# Mutants of a minibinder against the ATP synthase epsilon chain

The target is the ATP synthase epsilon chain from Aquificota.

Target sequence: MYRLDVVTPTGSVFSGDVYQTVITTADGEIGILENHMLLLTNITPGKLRIEKADGEVKEFAVTYGVLDVRGDKVIALVEEVFELDEINVDNEKQLLEEANQKLQNENLSEEEKEHYEKQRSRSQALLNLASAKV

Starting binder sequence: RTKTMVKTLYKKVKSFKENNPEDFDEHIFDEYMDVLNDIKSEELKKEIEKIKELAREVYKKYEEIMKAKQ

Predicted structure:
Amino acid sequence: MYRLDVVTPTGSVFSGDVYQTVITTADGEIGILENHMLLLTNITPGKLRIEKADGEVKEFAVTYGVLDVRGDKVIALVEEVFELDEINVDNEKQLLEEANQKLQNENLSEEEKEHYEKQRSRSQALLNLASAKV
Amino acid sequence: RTKTMVKTLYKKVKSFKENNPEDFDEHIFDEYMDVLNDIKSEELKKEIEKIKELAREVYKKYEEIMKAKQ
């Protein structure tokens, strides 16, 4: 087992000993076991699955962040964490629609385009997770 | 990908500077700095050092506020 910390800017969401962490990254979904090789990568919106050392499984939806895998410790810095039943479907549909509408504008700056592309991907991932729970 | 991680950390460090100091959690901020210190990039070395300087300002601001409360 190894130590996992899942942190947002406003608080710690999980801190404890775990057997496995499964998380979505820019390179795909990865499973992290004890003594995983060193890895520093981007977290992308998706499901976070934690198998605690006591055998309990916790699942969350996470958005963007950074994953840092260090031998016996793993740090996940994420912008947002939701319980799967806390995902506000109507709100995420509105955000997805807004991003789609904004991205039709050819005059967006690169910063604006990146912002709305990230909003679209975030809200689509959250909606997918909310529907799979049903 | 390294550039994206550096941008993300910059925004987070800046948000800690701009947030209400009473909501500052030094343990949480230390975790962000730990991850920043693991980024190895000669291309982005100057950007990383700029973030570290901003982080020093965040720590100093927090210390000054905690002293004022004593």

Nothing here is measured at the bench: the structures and all effects on binding are computed predictions.

1. D23K is expected to reduce affinity sharply, so the starting design stays the reference, the best design so far. The binder's D23 lies in a loop with no stable contact to the target, yet reversing its charge leaves the binder without a reliable placement. The contacts do not explain why.

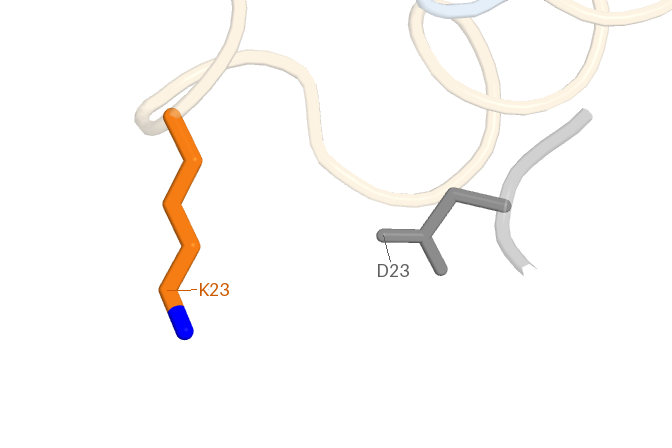
D23K, with the old side chain gray and the new one orange; target residues, blue in the close-ups, are too distant to appear here. These views use one predicted model apiece and draw its polar contacts as dashes; the text follows the consensus of the predictions, so the two can differ.

2. With I28T, computed binding goes down steeply. I28, on the binder's second helix, rests against target V7 and G11. Threonine is smaller and polar, probably a poor cover for that nonpolar patch, and the mutant finds no convincing binding mode.

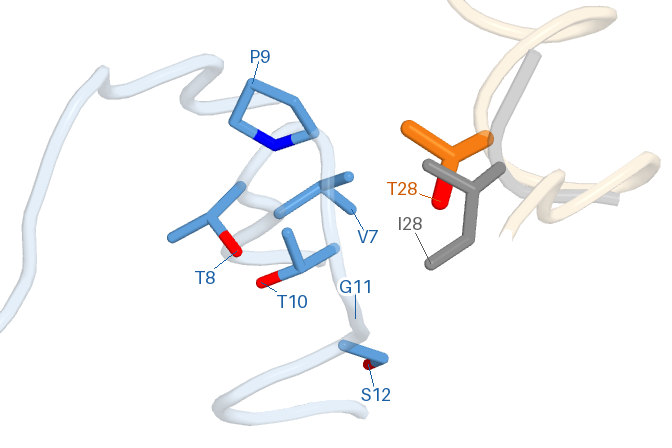
I28T beside the target stretch from V7 to S12.

3. T4Y, K7H and I28L together are strongly disfavored by the calculation. In the reference, first-helix residues T4 and K7 respectively touch target N42 and form a salt bridge with target E114, while I28 covers target V7 and G11. The mutant cannot be placed reliably, and the blame cannot be divided among the mutations.

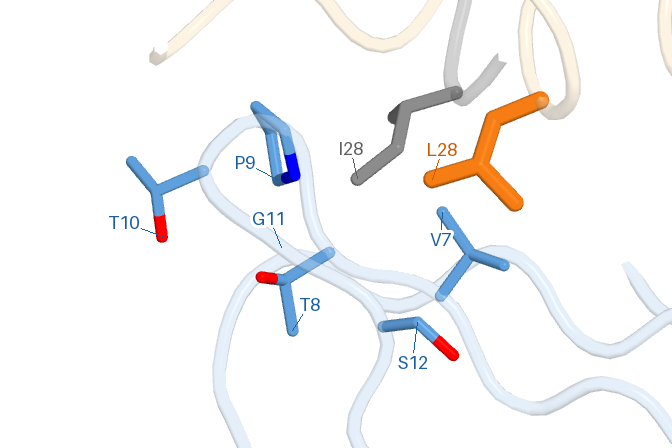
I28L with target residues V7 through S12.

4. V35D is expected to be a much weaker binder. V35, on the second helix, sits among target V66, D68, I75 and L77. The mutant's complex is uncertain, but a carboxylate would presumably pay twice here, for burial among hydrophobic groups and for approaching D68.

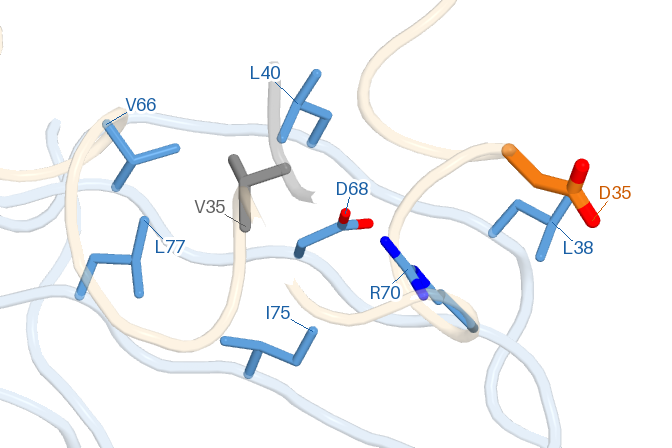
V35D among target L40, V66, D68, I75 and L77.

5. Combining T4N, Y32F and V35N sends computed binding far down, with no trustworthy placement. The reference's Y32, on the second helix, lies against target T8, P9 and L77. Phenylalanine removes its hydroxyl, while N35 brings an amide to valine's mostly hydrophobic site. The amide is a plausible culprit, though it is not tested alone.

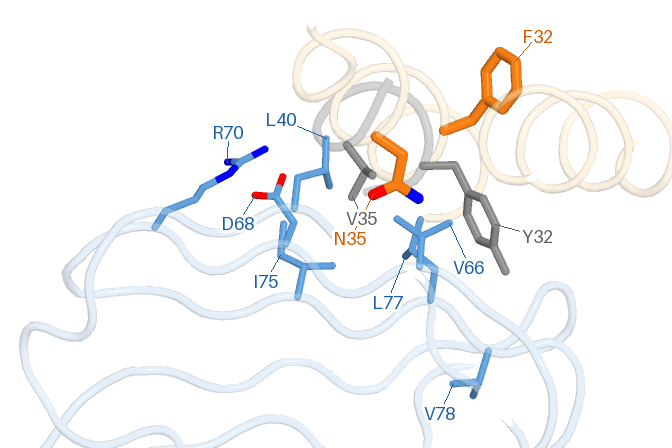
V35N and Y32F near target V66, D68, I75 and L77.

6. Y32H alone is heavily disfavored by the calculation. No dependable complex emerges, so the new contacts are unknown. The more polar imidazole may be a poor partner for target P9 and L77, which the tyrosine touches.

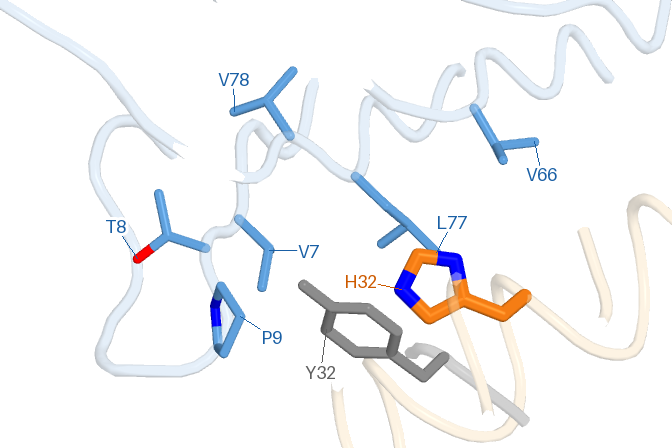
Y32H facing target V7, T8, P9 and L77.

7. I28K is expected to reduce affinity greatly. As with threonine, the binder loses its defined position. Both results suggest that the surface at target V7 and G11 needs a nonpolar partner.

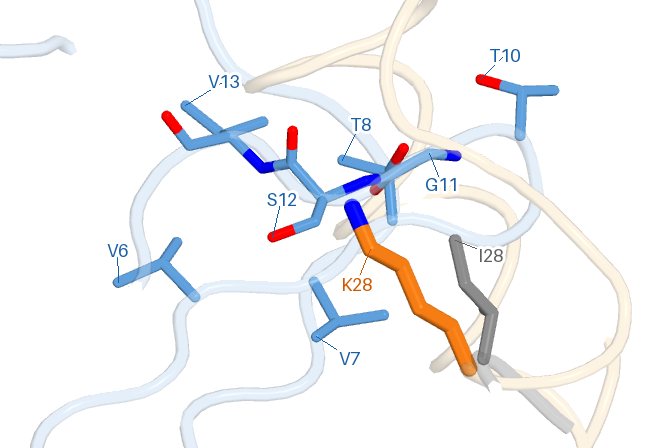
I28K near target V7, T8, G11 and S12.

8. E31L is expected to enhance affinity greatly, and this mutant becomes the reference. E31, on the second helix, forms a salt bridge with target K73 but also sits near the like charge of target D5. Leucine instead nestles against target D5, V7 and I75, so relief of repulsion and added hydrophobic contact apparently outweigh the lost bridge. The binder's N-terminal end also adjusts, giving up contacts with target L40 and N42 and making new ones with T41, Y64 and V66.

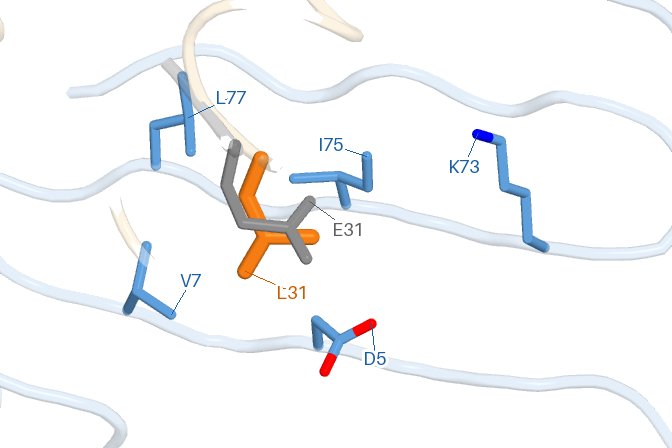
E31L with target D5, V7, K73, I75 and L77.

9. With R1L, Y32H and D38E, computed binding drops far below the reference, and the complex is poorly defined. The binder's R1 only grazes target N42, Y32 touches target L77, and D38 pairs with target R70 while lying near the acidic D68. Y32H, already damaging in the starting design, may be enough to explain this.

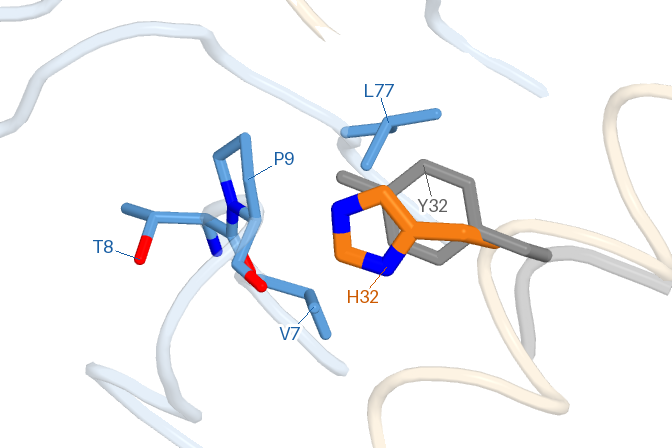
Y32H beside target V7, T8, P9 and L77.

10. The calculation strongly disfavors V6T. In the reference, V6 on the first helix leans on target V66 and L77. Threonine has nearly the same shape, so the loss of a reliable placement may reflect the cost of burying its hydroxyl.

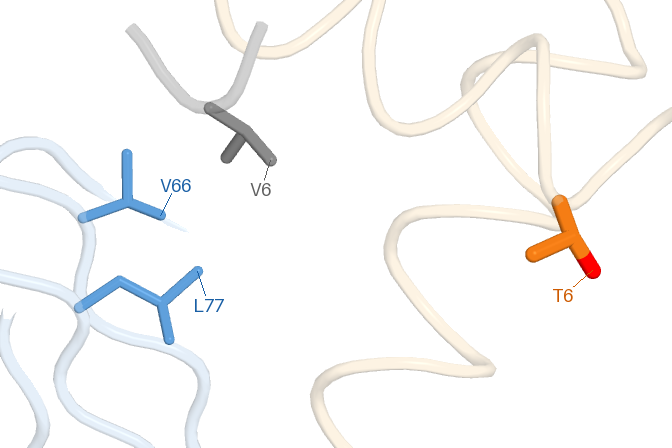
V6T next to target V66 and L77.

11. The mutant carrying R1S, K12F and D23K is expected to be a stronger binder and becomes the reference. K12, on the first helix, touches target P9 and pairs with E79; phenylalanine trades that salt bridge for packing across target P9, G65, L77, V78 and E79. The binder shifts, with S1 making a backbone hydrogen bond to target N42 and M5 settling on target L40 and T41. The aromatic ring is a likely contributor, but it is not isolated. K23 still has no stable target contact, and why it is tolerated now is unexplained.

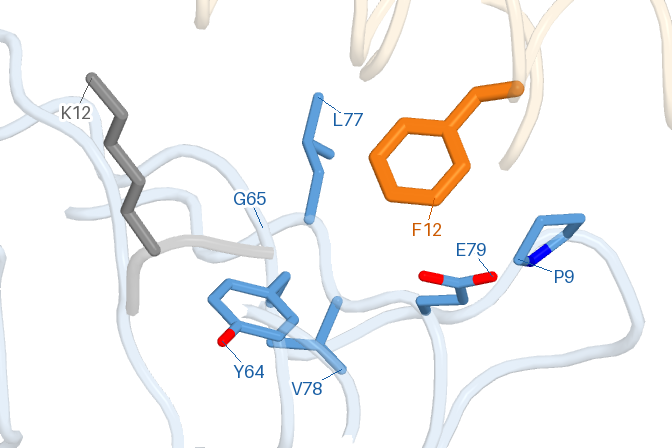
K12F against target P9, G65, L77, V78 and E79.

12. L31R, Y32Q and I39F together are expected to reduce affinity substantially. R31 keeps target I75 but loses leucine's contacts with D5 and V7. Q32 keeps target L77 but loses V7 and T8, including tyrosine's hydrogen bond to the T8 backbone. F39, in a loop, meets target L40 as isoleucine does. Thinner nonpolar coverage around target V7 is a reasonable reading.

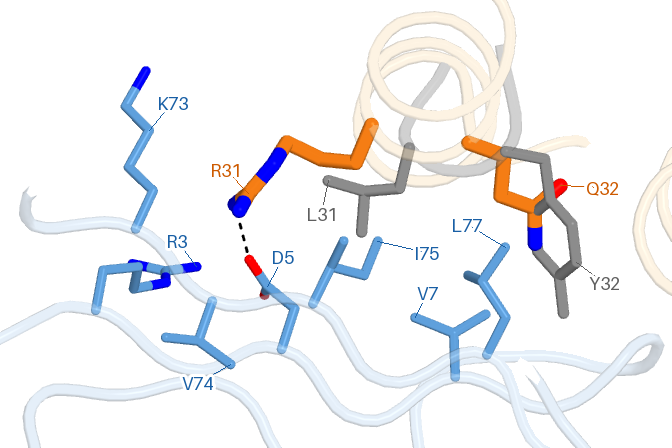
L31R and Y32Q over target D5, V7, I75 and L77.

13. S1Q leaves computed binding essentially unchanged, and the reference keeps serine. Either residue makes a backbone hydrogen bond with target N42, which probably explains the indifference to the side chain.

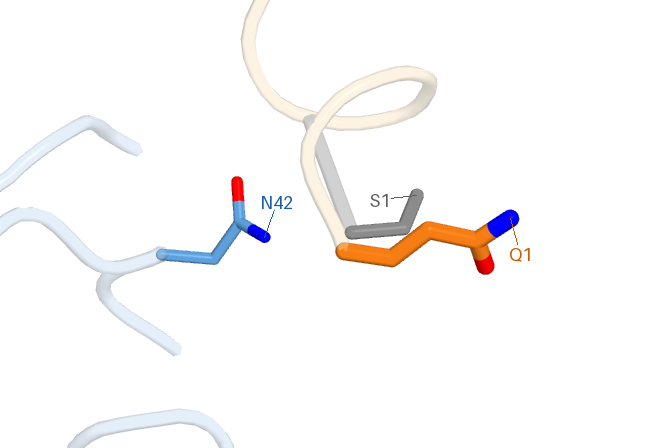
S1Q beside target N42.

14. S1A is expected to bind about as well as the reference and is not carried forward. The hydrogen bond to target N42 survives again, so the serine hydroxyl appears dispensable.

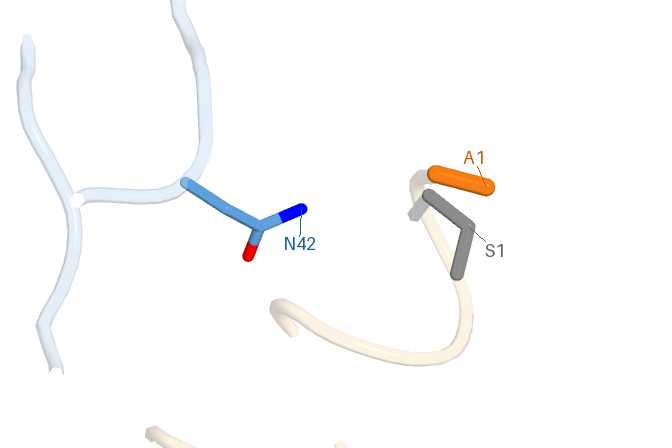
S1A beside target N42.

15. M5F, F16L and V35M together are strongly disfavored by the calculation. On the first helix, F5 keeps target L40 and T41 but loses V66 and the backbone hydrogen bond to N42, while L16 still touches target P9. M35 adds target V66 to valine's contacts. Elsewhere, the binder's S1 loses its hydrogen bond and F12 comes away from target V78 and E79. Extra bulk at positions 5 and 35 may disturb the seating, though no single mutation can be blamed.

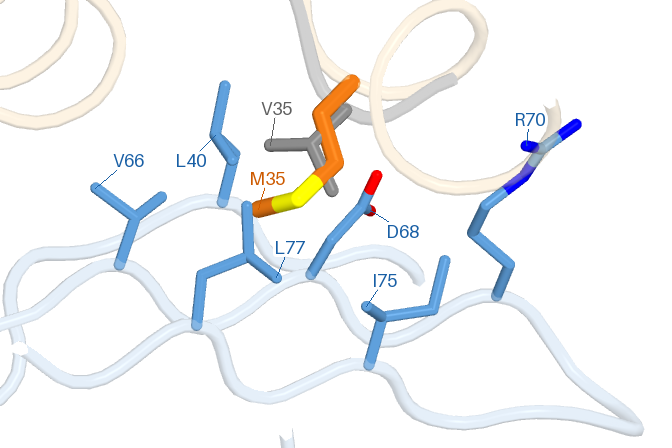
V35M among target V66, D68, I75 and L77.

16. With Y32I, computed binding goes up sharply, making this the reference. Tyrosine contacts target V7, T8 and L77 and hydrogen-bonds to the T8 backbone, whereas isoleucine merely brushes L77. Its own contacts therefore do not explain the gain. However, the binder's F12 now reaches target V7 and T8 while leaving E79, and its L9 meets target V66. A compact hydrophobic residue may let these neighbors settle without introducing the polarity of histidine or glutamine.

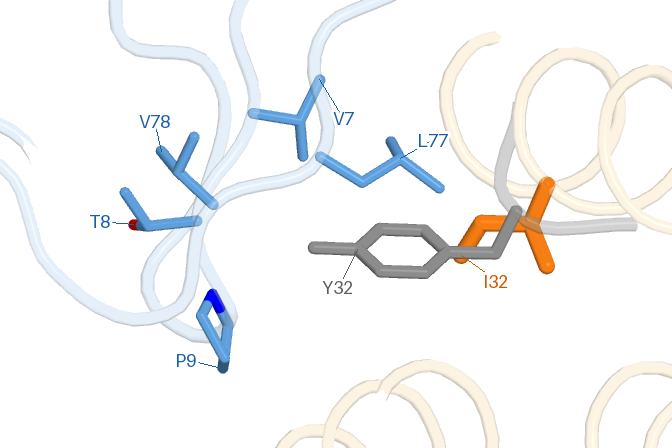
Y32I with target V7, T8, P9, L77 and V78.

17. I28Y, I32L and V35K give what is expected to be a far weaker binder, with no credible placement. Tyrosine adds bulk where I28 fits against target V7 and G11, and leucine alters the branching near target L77. Lysine brings a charge to the site at target I75 and L77, where aspartate also fares badly, but the three effects cannot be separated.

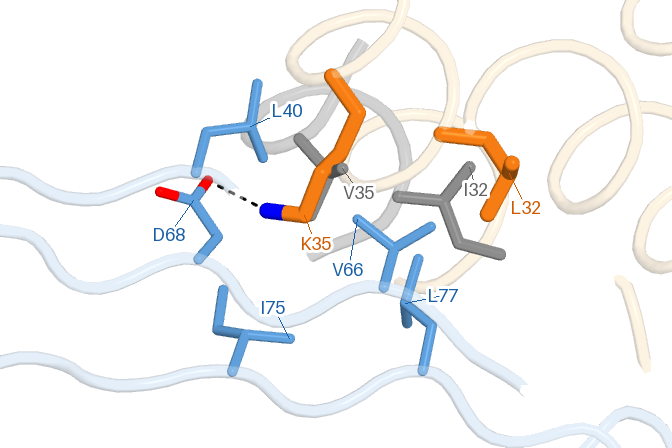
V35K and I32L near target L40, V66, D68, I75 and L77.

18. H27R makes little difference to computed binding, so the reference keeps histidine. On the second helix, H27 hydrogen-bonds to target D5. Arginine makes a salt bridge there and a hydrogen bond to target S12, while the binder's K23 reaches the backbone of target T10. These polar interactions may only just repay the cost of displacing water.

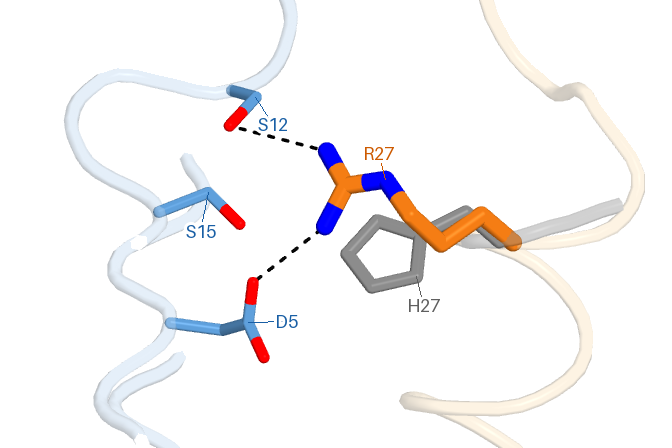
H27R with target D5, S12 and S15.

The best design overall is mutant 16, which carries R1S, K12F, D23K, E31L and Y32I and is predicted to bind far more strongly than the start, with a confidently modelled interface.

Final binder sequence: STKTMVKTLYKFVKSFKENNPEKFDEHIFDLIMDVLNDIKSEELKKEIEKIKELAREVYKKYEEIMKAKQ

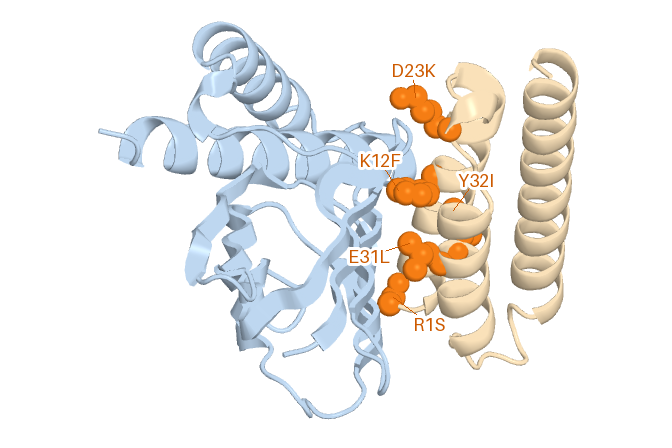
The final complex, with the target pale blue, the binder pale orange and the side chains that differ from the start as orange spheres.

The predictions favor a hydrophobic face, built from two binder helices, laid across the target's strands. On the first helix, M5 covers target L40, T41 and V66, while the aromatic F12 and F16 cover target V7 to P9. On the second, the calculation prefers modest aliphatic side chains: I28 against target V7 and G11, L31 by target D5 and I75, I32 near target L77, and V35 on target I75 and L77.

Polar contacts line the edge, where binder H27, D34 and D38 meet target D5, K73 and R70, respectively. Position 27 accepts histidine or arginine, and position 1 accepts serine, glutamine or alanine. The predictions argue against polar or charged residues at binder positions 6, 28, 32 and 35, and against an acid at 31 beside target D5. More tentatively, they discourage extra bulk at 5 and 35, and they call for care at loop position 23, where the effect of lysine seems to depend on the rest of the design.